Client: How can a small helical binder grip exposed strands where valines sit among charged and polar side chains? The target is the bacterial large ribosomal subunit protein bL27: MGRSKGGSGAKNGRQSNPKHLGVKKYAGELVTAGSIIVKQRGTKFFPGDNAKRAGDDSIFATADGKVVFHESNNRKYISIVNA

The starting minibinder is: DEAMIRQVAYILIKGQADDNGGDIDLSRSQIRKIYKQIAKLFDISDATAFGIFLEVYLEYKEENQ

Folding the sequences together gives this model.
Amino acid sequence: MGRSKGGSGAKNGRQSNPKHLGVKKYAGELVTAGSIIVKQRGTKFFPGDNAKRAGDDSIFATADGKVVFHESNNRKYISIVNA
Amino acid sequence: DEAMIRQVAYILIKGQADDNGGDIDLSRSQIRKIYKQIAKLFDISDATAFGIFLEVYLEYKEENQ
């Protein structure tokens, strides 16, 4: 018989609360490296230039610059631009 | 800063060309969408945004013909 019958809740505590999801930085906003641009469930947005996806699918800046949302190949991207 | 505006124009042009299956000849409506987005992002006139966009777009087409 399974010992794990009653233990499921604690292992699922990583699921994001909808109140904390969403776009956290505006298009055109100046950000610094490490800034979270979007918190998301899955990959509604993909990282472009000077951005990376974290383990929880958040997109964060890897450089200082201006946030740009753009589309390519039917995907939505977030890039940070610093000319 | 015009350098930053040019970089954004390039990103938007390339993204649209990719969505067009690599076709570098953008439609009138696609062009309008891009320079209006630039104008909004940098708080500049549509005319100014279009001028900078066009310069970058012509360079892009030359590089990718």

Consultant: It has to cover the nonpolar spots while satisfying the polar groups around them. Every structure and outcome here is a computer prediction, not a laboratory measurement. The binder's first helix runs past target Val81, Val68 and His70 to the loop after Ser72, while its second lies near target Ala27, Lys66 and Phe69. Each candidate is compared with the parent sequence, the best binder so far.

Client: If Ile11Phe/Asp18Ala were the only difference from the parent sequence, would predicted binding stay the same?

Consultant: No, it would decrease. In the parent, Ile11 rests against target His70 and Asp18 hydrogen-bonds to target Ser72. Alanine cannot make that bond and phenylalanine may crowd the histidine, but the candidate has no reliable pose to check.

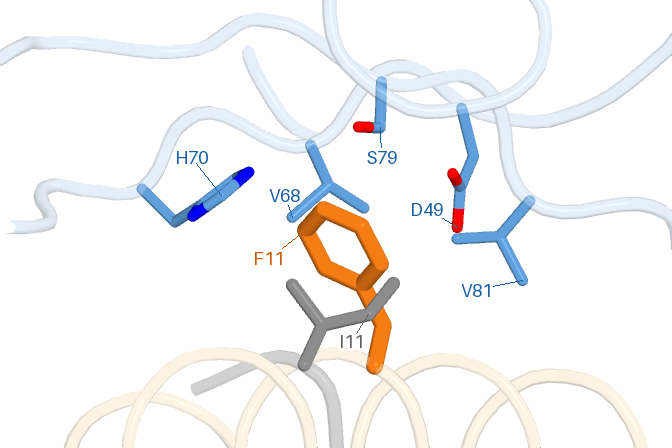
Ile11Phe near target Val68, His70 and Val81, with old side chains gray, new ones orange and target residues blue. Only one of the repeated predictions is pictured each time, with dashes for its possible hydrogen bonds; the text goes by what most predictions agree on, which may be fewer bonds.

Client: Does Met4Glu/Asp19Glu/Leu41Phe strengthen modelled binding?

Consultant: No, it is predicted to weaken, and the placement becomes uncertain. Binder Met4 lies against target Lys66 and Leu41 against target Ala27, so charge or bulk may fit poorly there. Glu19 also retains the negative charge that Asp19 holds near target Glu71.

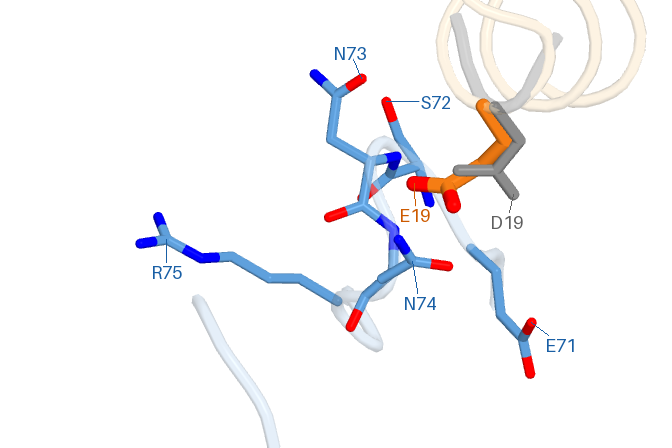
Asp19Glu, overlaid on the parent's pose, near target Glu71, Ser72 and Asn73.

Client: With Gly15His/Leu41Tyr, is the binder predicted to be less sticky?

Consultant: Yes, less sticky, with no dependable pose. Binder Gly15 only grazes target Glu71 and Ser72, and Leu41 meets target Ala27. Either new ring might need more room than is available.

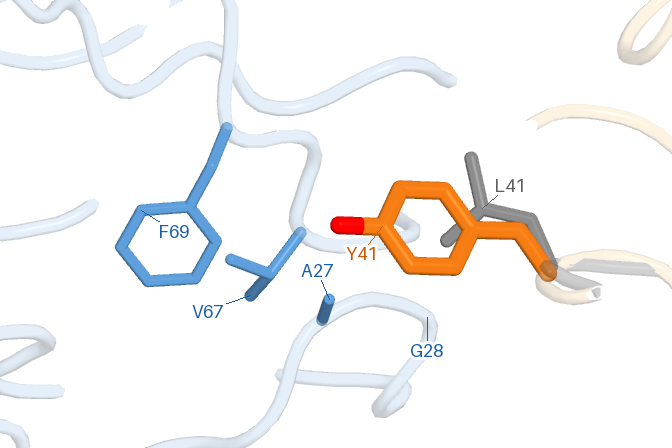
Leu41Tyr, overlaid on the parent's pose, near target Ala27, Gly28 and Phe69.

Client: Would Met4Phe/Gln7Phe leave predicted binding unchanged?

Consultant: No, it would fall, and no clear docking emerges. Binder Gln7 touches target Val81 and hydrogen-bonds to the backbone of target Ala83, a bond phenylalanine's side chain cannot make. A rigid ring also replaces the flexible Met4 beside target Lys66.

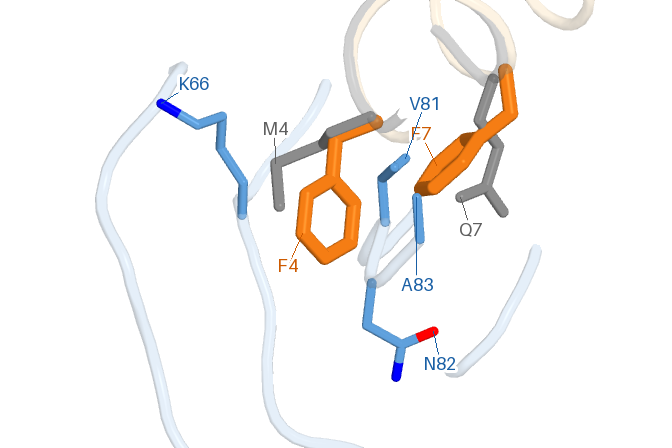
Met4Phe/Gln7Phe, overlaid on the parent's pose, near target Lys66, Val81 and Ala83.

Client: Does Ala3Val/Met4Val improve computed binding?

Consultant: No, it comes out weaker, without a trustworthy pose. Binder Ala3 just brushes target Ala83. Valine favors helices less than either original residue, and at position 4 it may fall short of target Lys66.

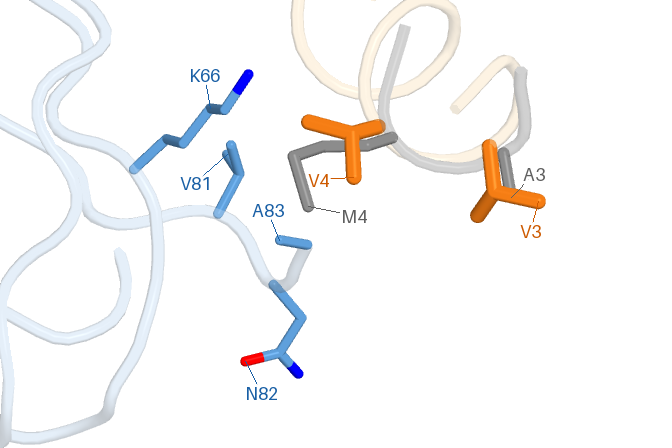
Ala3Val/Met4Val near target Lys66, Val81 and Ala83.

Client: Does Gln7Arg/Asp19Asn make the modelled binder less sticky?

Consultant: No, it is predicted to be far stickier and becomes the parent sequence. Binder Asn19 keeps contact with target Ser72 and the backbone bond to target Asn73, loses the bond to target Asn74, and sheds the negative charge beside target Glu71. Binder Arg7 still covers target Val81, with its backbone partner shifting from target Ala83 to Asn82, which Met4 now touches too. Relieved repulsion is a plausible cause, though either mutation could contribute.

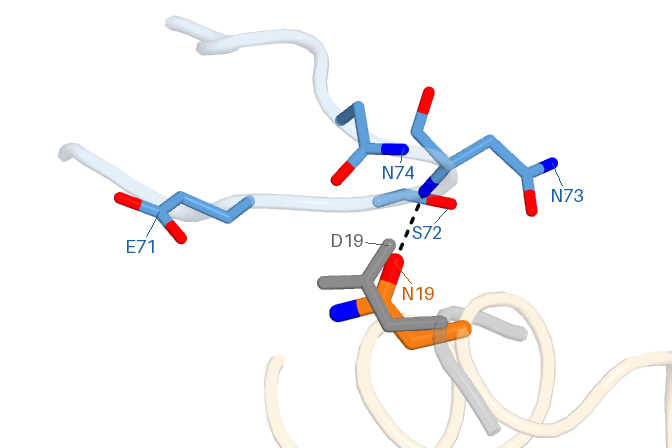
Asp19Asn beside target Glu71, Ser72, Asn73 and Asn74.

Client: If only Lys33Arg/Leu41Tyr were added, would predicted binding hold steady?

Consultant: No, it would drop sharply. Binder Tyr41 keeps target Ala27, reaches target Val68 and bonds to the backbone of target Phe69, while binder Gln37 loses its bond to that backbone. Arg33 has no lasting contact where lysine skimmed target Glu71. The tyrosine may simply displace an existing partner.

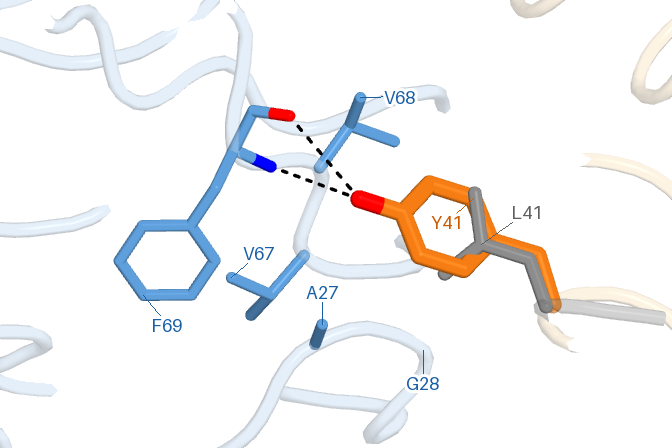
Leu41Tyr near target Ala27, Val68 and Phe69.

Client: Does Arg7Val/Val8Leu/Gln16Pro strengthen predicted binding?

Consultant: No, it gets much weaker, with no settled pose. Valine cannot replace binder Arg7's bond to target Asn82, and Leu8 alters the side chain facing target Val68 and Val81. Proline, replacing a glutamine at the edge of target Glu71, could disrupt the first helix.

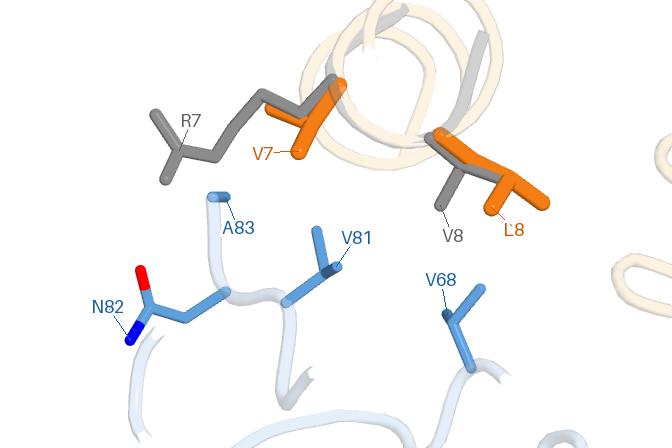
Arg7Val/Val8Leu, overlaid on the parent's pose, near target Val68, Val81 and Asn82.

Client: Is Ala3Gln/Val8Phe/Ile11Leu expected to be less sticky?

Consultant: No, it is predicted to be stickier, and all three mutations carry forward. Binder Gln3 now reaches target Ala83, Phe8 covers target Val68 rather than both valines, and Leu11 keeps target His70. Binder Met4 picks up target Val81 and Leu41 gains target Gly28, while Leu12 leaves the histidine and Gln37 loses its bond to target Phe69. The nonpolar surfaces may fit better overall.

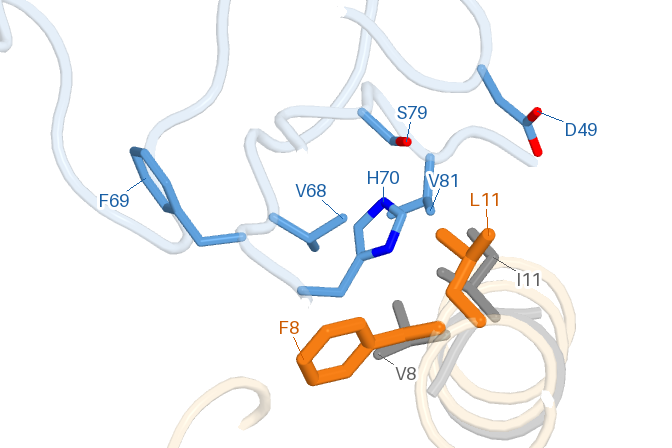
Val8Phe/Ile11Leu near target Val68, His70 and Val81.

Client: With Gln3Lys/Arg7Met as the only change, would computed binding be the same?

Consultant: No, it would be far lower. Binder Lys3 still touches target Ala83, and Met7 lies against target Val81 and Asn82, but arginine's backbone hydrogen bond is gone. That suggests nonpolar contact alone is insufficient at position 7, although Lys3 may share responsibility.

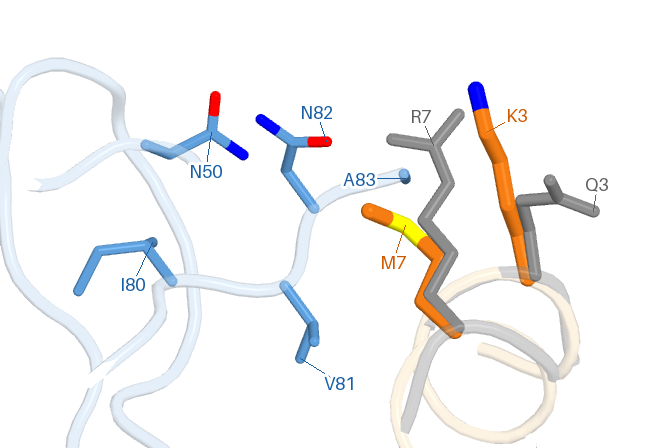
Gln3Lys/Arg7Met near target Val81, Asn82 and Ala83.

Client: Does Leu11Ile/Asp18Glu tighten modelled binding?

Consultant: No, it is predicted to weaken greatly. Binder Ile11 still meets target His70, Glu18 still bonds to target Ser72, and Arg7 even adds a backbone bond to target Ala83. The contacts do not explain this loss.

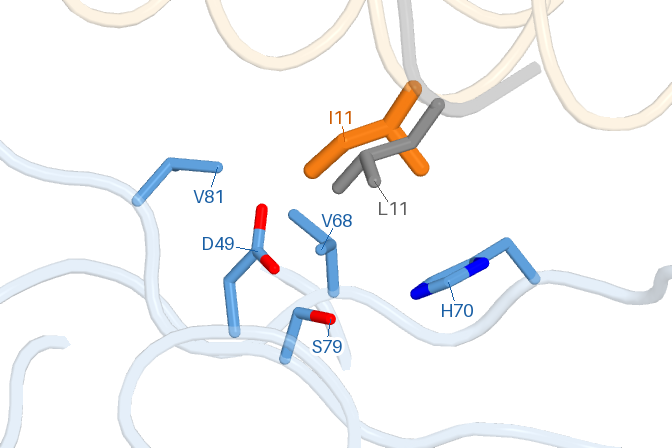
Leu11Ile near target Val68, His70 and Val81.

Client: With Met4Leu/Leu41Asn, does predicted stickiness decline?

Consultant: Yes, steeply. Binder Leu4 keeps methionine's partners and adds target Ala83, while Asn41 trades target Ala27 and Gly28 for Val68 and Phe69, bonding to the latter's backbone. Binder Phe8 and Leu11 gain contacts, but Arg7 leaves target Val81, and Asp18 and Asn19 lose their bonds to target Ser72 and Asn73. The binder seems to shift at the expense of its loop attachments.

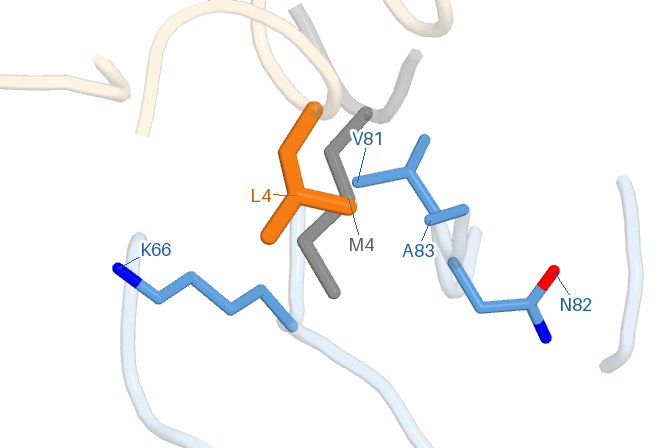
Met4Leu near target Lys66, Val81, Asn82 and Ala83.

Client: Would Gln3Asp/Asn19Gln alone preserve predicted binding?

Consultant: No, it would fall a long way, leaving the pose uncertain. Binder Asp3 brings negative charge where glutamine touches target Ala83, the chain's end. The longer Gln19 may misplace the amide that bonds to the backbone of target Asn73.

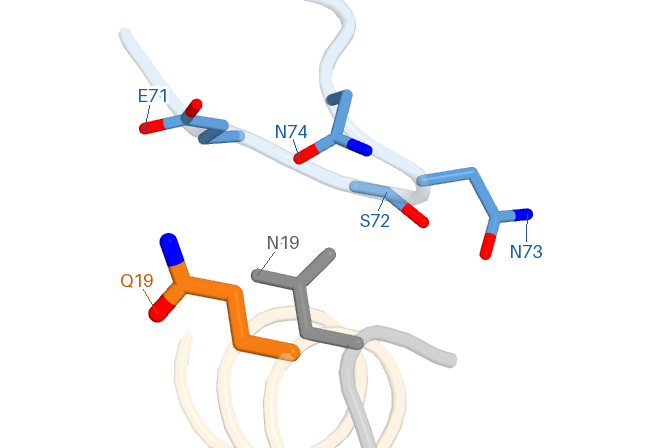
Asn19Gln near target Glu71, Ser72 and Asn73.

Client: Does Asp1Ser/Phe50Tyr strengthen computed binding?

Consultant: Yes, it is predicted to, and this becomes the parent sequence. Binder position 1 only brushes target Ala83 either way, and position 50, in the third helix, has no regular target contact. The contacts offer no explanation, though losing a negative charge near the target's C-terminus might help.

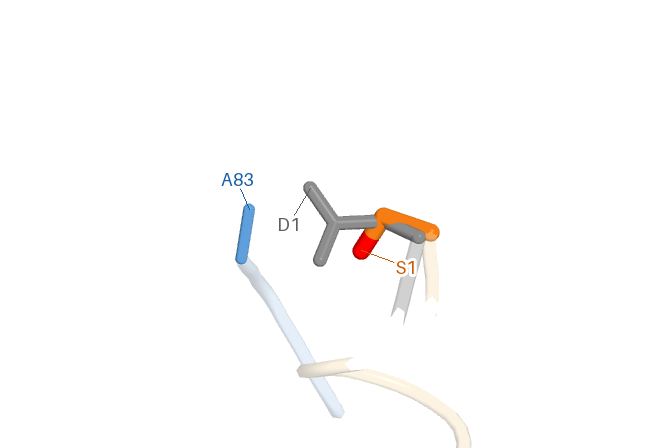
Asp1Ser near target Ala83.

Client: Is the Tyr10Arg/Glu55Gln variant less sticky in the prediction?

Consultant: No, it is predicted to be stickier, and both mutations are kept. Neither position holds a steady target contact before or after. However, binder Arg7 adds a hydrogen bond to target Asn82, and Asn19 gains one to target Glu71. The effect appears indirect, perhaps through the binder's charge or helix positioning.

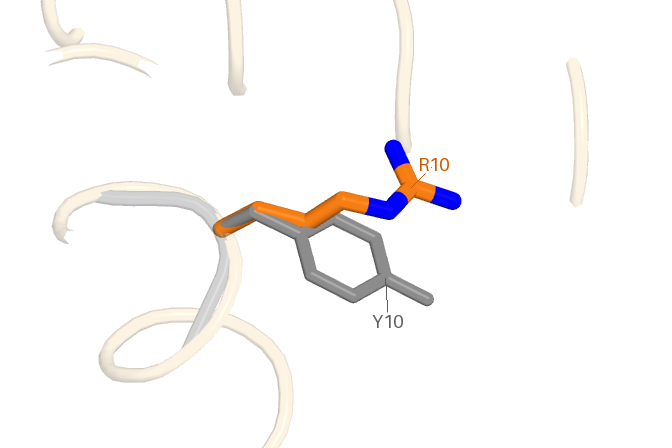
Tyr10Arg, with no target residue close enough to draw.

Client: If Gly15Thr/Leu41Asp/Phe42Glu were the only difference, would modelled binding be unaffected?

Consultant: No, it would be much weaker, with no credible pose. Binder Leu41 covers target Ala27, Gly28 and Val68, and Phe42 lies along target Lys66. Burying carboxylates there is probably costly, even beside a lysine. Thr15 also adds bulk near target Glu71 and Ser72.

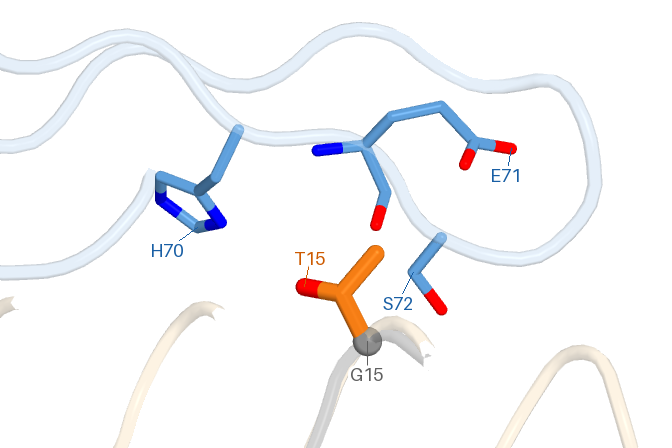
Gly15Thr, overlaid on the parent's pose, near target His70, Glu71 and Ser72.

Client: Does Gln3His/Met4Arg enhance predicted binding?

Consultant: No, it weakens greatly and the docking is unresolved. Binder Met4 fits against target Lys66, Val81 and Asn82, where arginine could be repelled by the lysine. His3 also changes the side chain touching target Ala83.

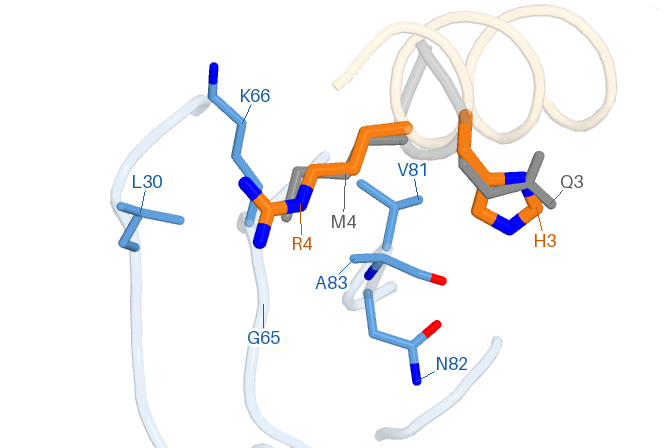
Gln3His/Met4Arg near target Lys66, Val81, Asn82 and Ala83.

Client: Does Met4Glu/Leu11Ser reduce the expected stickiness?

Consultant: Yes, it is predicted to be far less sticky, and no firm pose appears. Binder Glu4 might pair with target Lys66 but suits target Val81 poorly, and Ser11 offers little of leucine's surface to target His70.

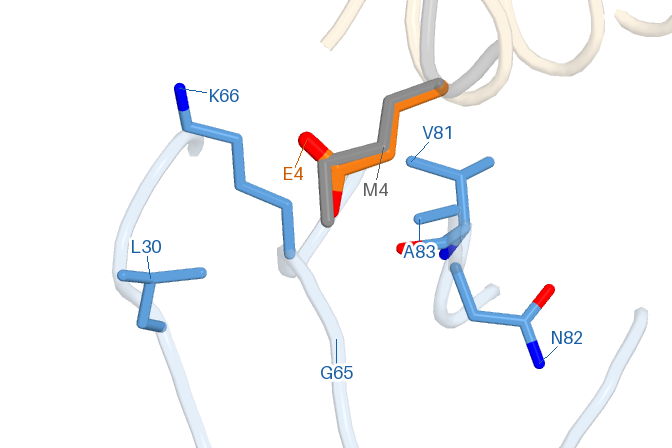
Met4Glu, overlaid on the parent's pose, near target Lys66, Val81 and Asn82.

Client: Would Arg7Gln/Phe8Val/Asn19Asp leave computed binding as it is?

Consultant: No, it would decrease greatly. All three restore starting residues. Binder Gln7 keeps target Val81 and the backbone bond to target Asn82 but loses the additional bond there, while Val8 touches target Val68 and Val81 again. Binder Asp19 swaps a hydrogen bond with target Glu71 for like-charge proximity. Several early contacts return, including binder Leu12 on target His70 and Gln37 on target Phe69, but apparently cannot compensate.

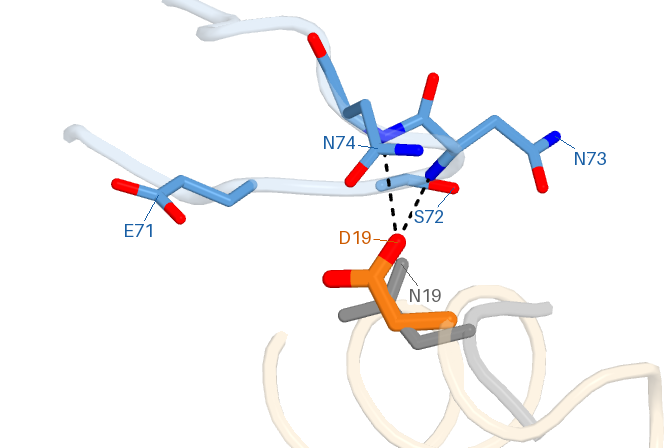
Asn19Asp beside target Glu71, Ser72, Asn73 and Asn74.

Client: Which design is best overall?

Consultant: The parent sequence that includes Tyr10Arg/Glu55Gln, which has a confident modelled interface and is predicted to bind far better than the start: SEQMIRRFARLLIKGQADNNGGDIDLSRSQIRKIYKQIAKLFDISDATAYGIFLQVYLEYKEENQ

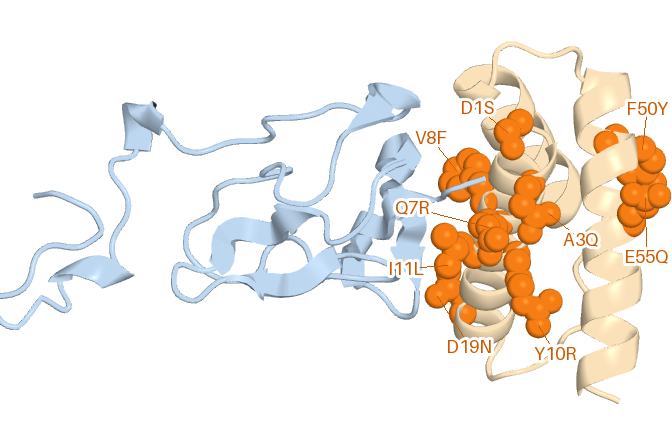
The final complex, with the target pale blue, the binder pale orange and side chains that differ from the start as orange spheres.

Client: What does this target want from a binder?

Consultant: The predictions favor a nonpolar center with hydrogen bonds at both ends. Binder Met4, Phe8 and Leu11 cover target Val81, Val68 and His70, with Leu41 over target Ala27 and Gly28, and Phe42 along target Lys66. At one end, binder Gln3 touches target Ala83, and Arg7 combines a long chain against target Val81 with hydrogen bonds to target Asn82. At the other, binder Asp18 bonds to target Ser72, and the short, neutral Asn19 to target Glu71 and Asn73.

Because mutations come in groups, individual preferences remain inferences. The predictions argue against an acid at binder position 19, a purely nonpolar residue at 7, charge at 4, 41 or 42, and aromatic or polar replacements for Leu41. They also caution against assuming that a similar side chain, or an extra contact, means a better fit.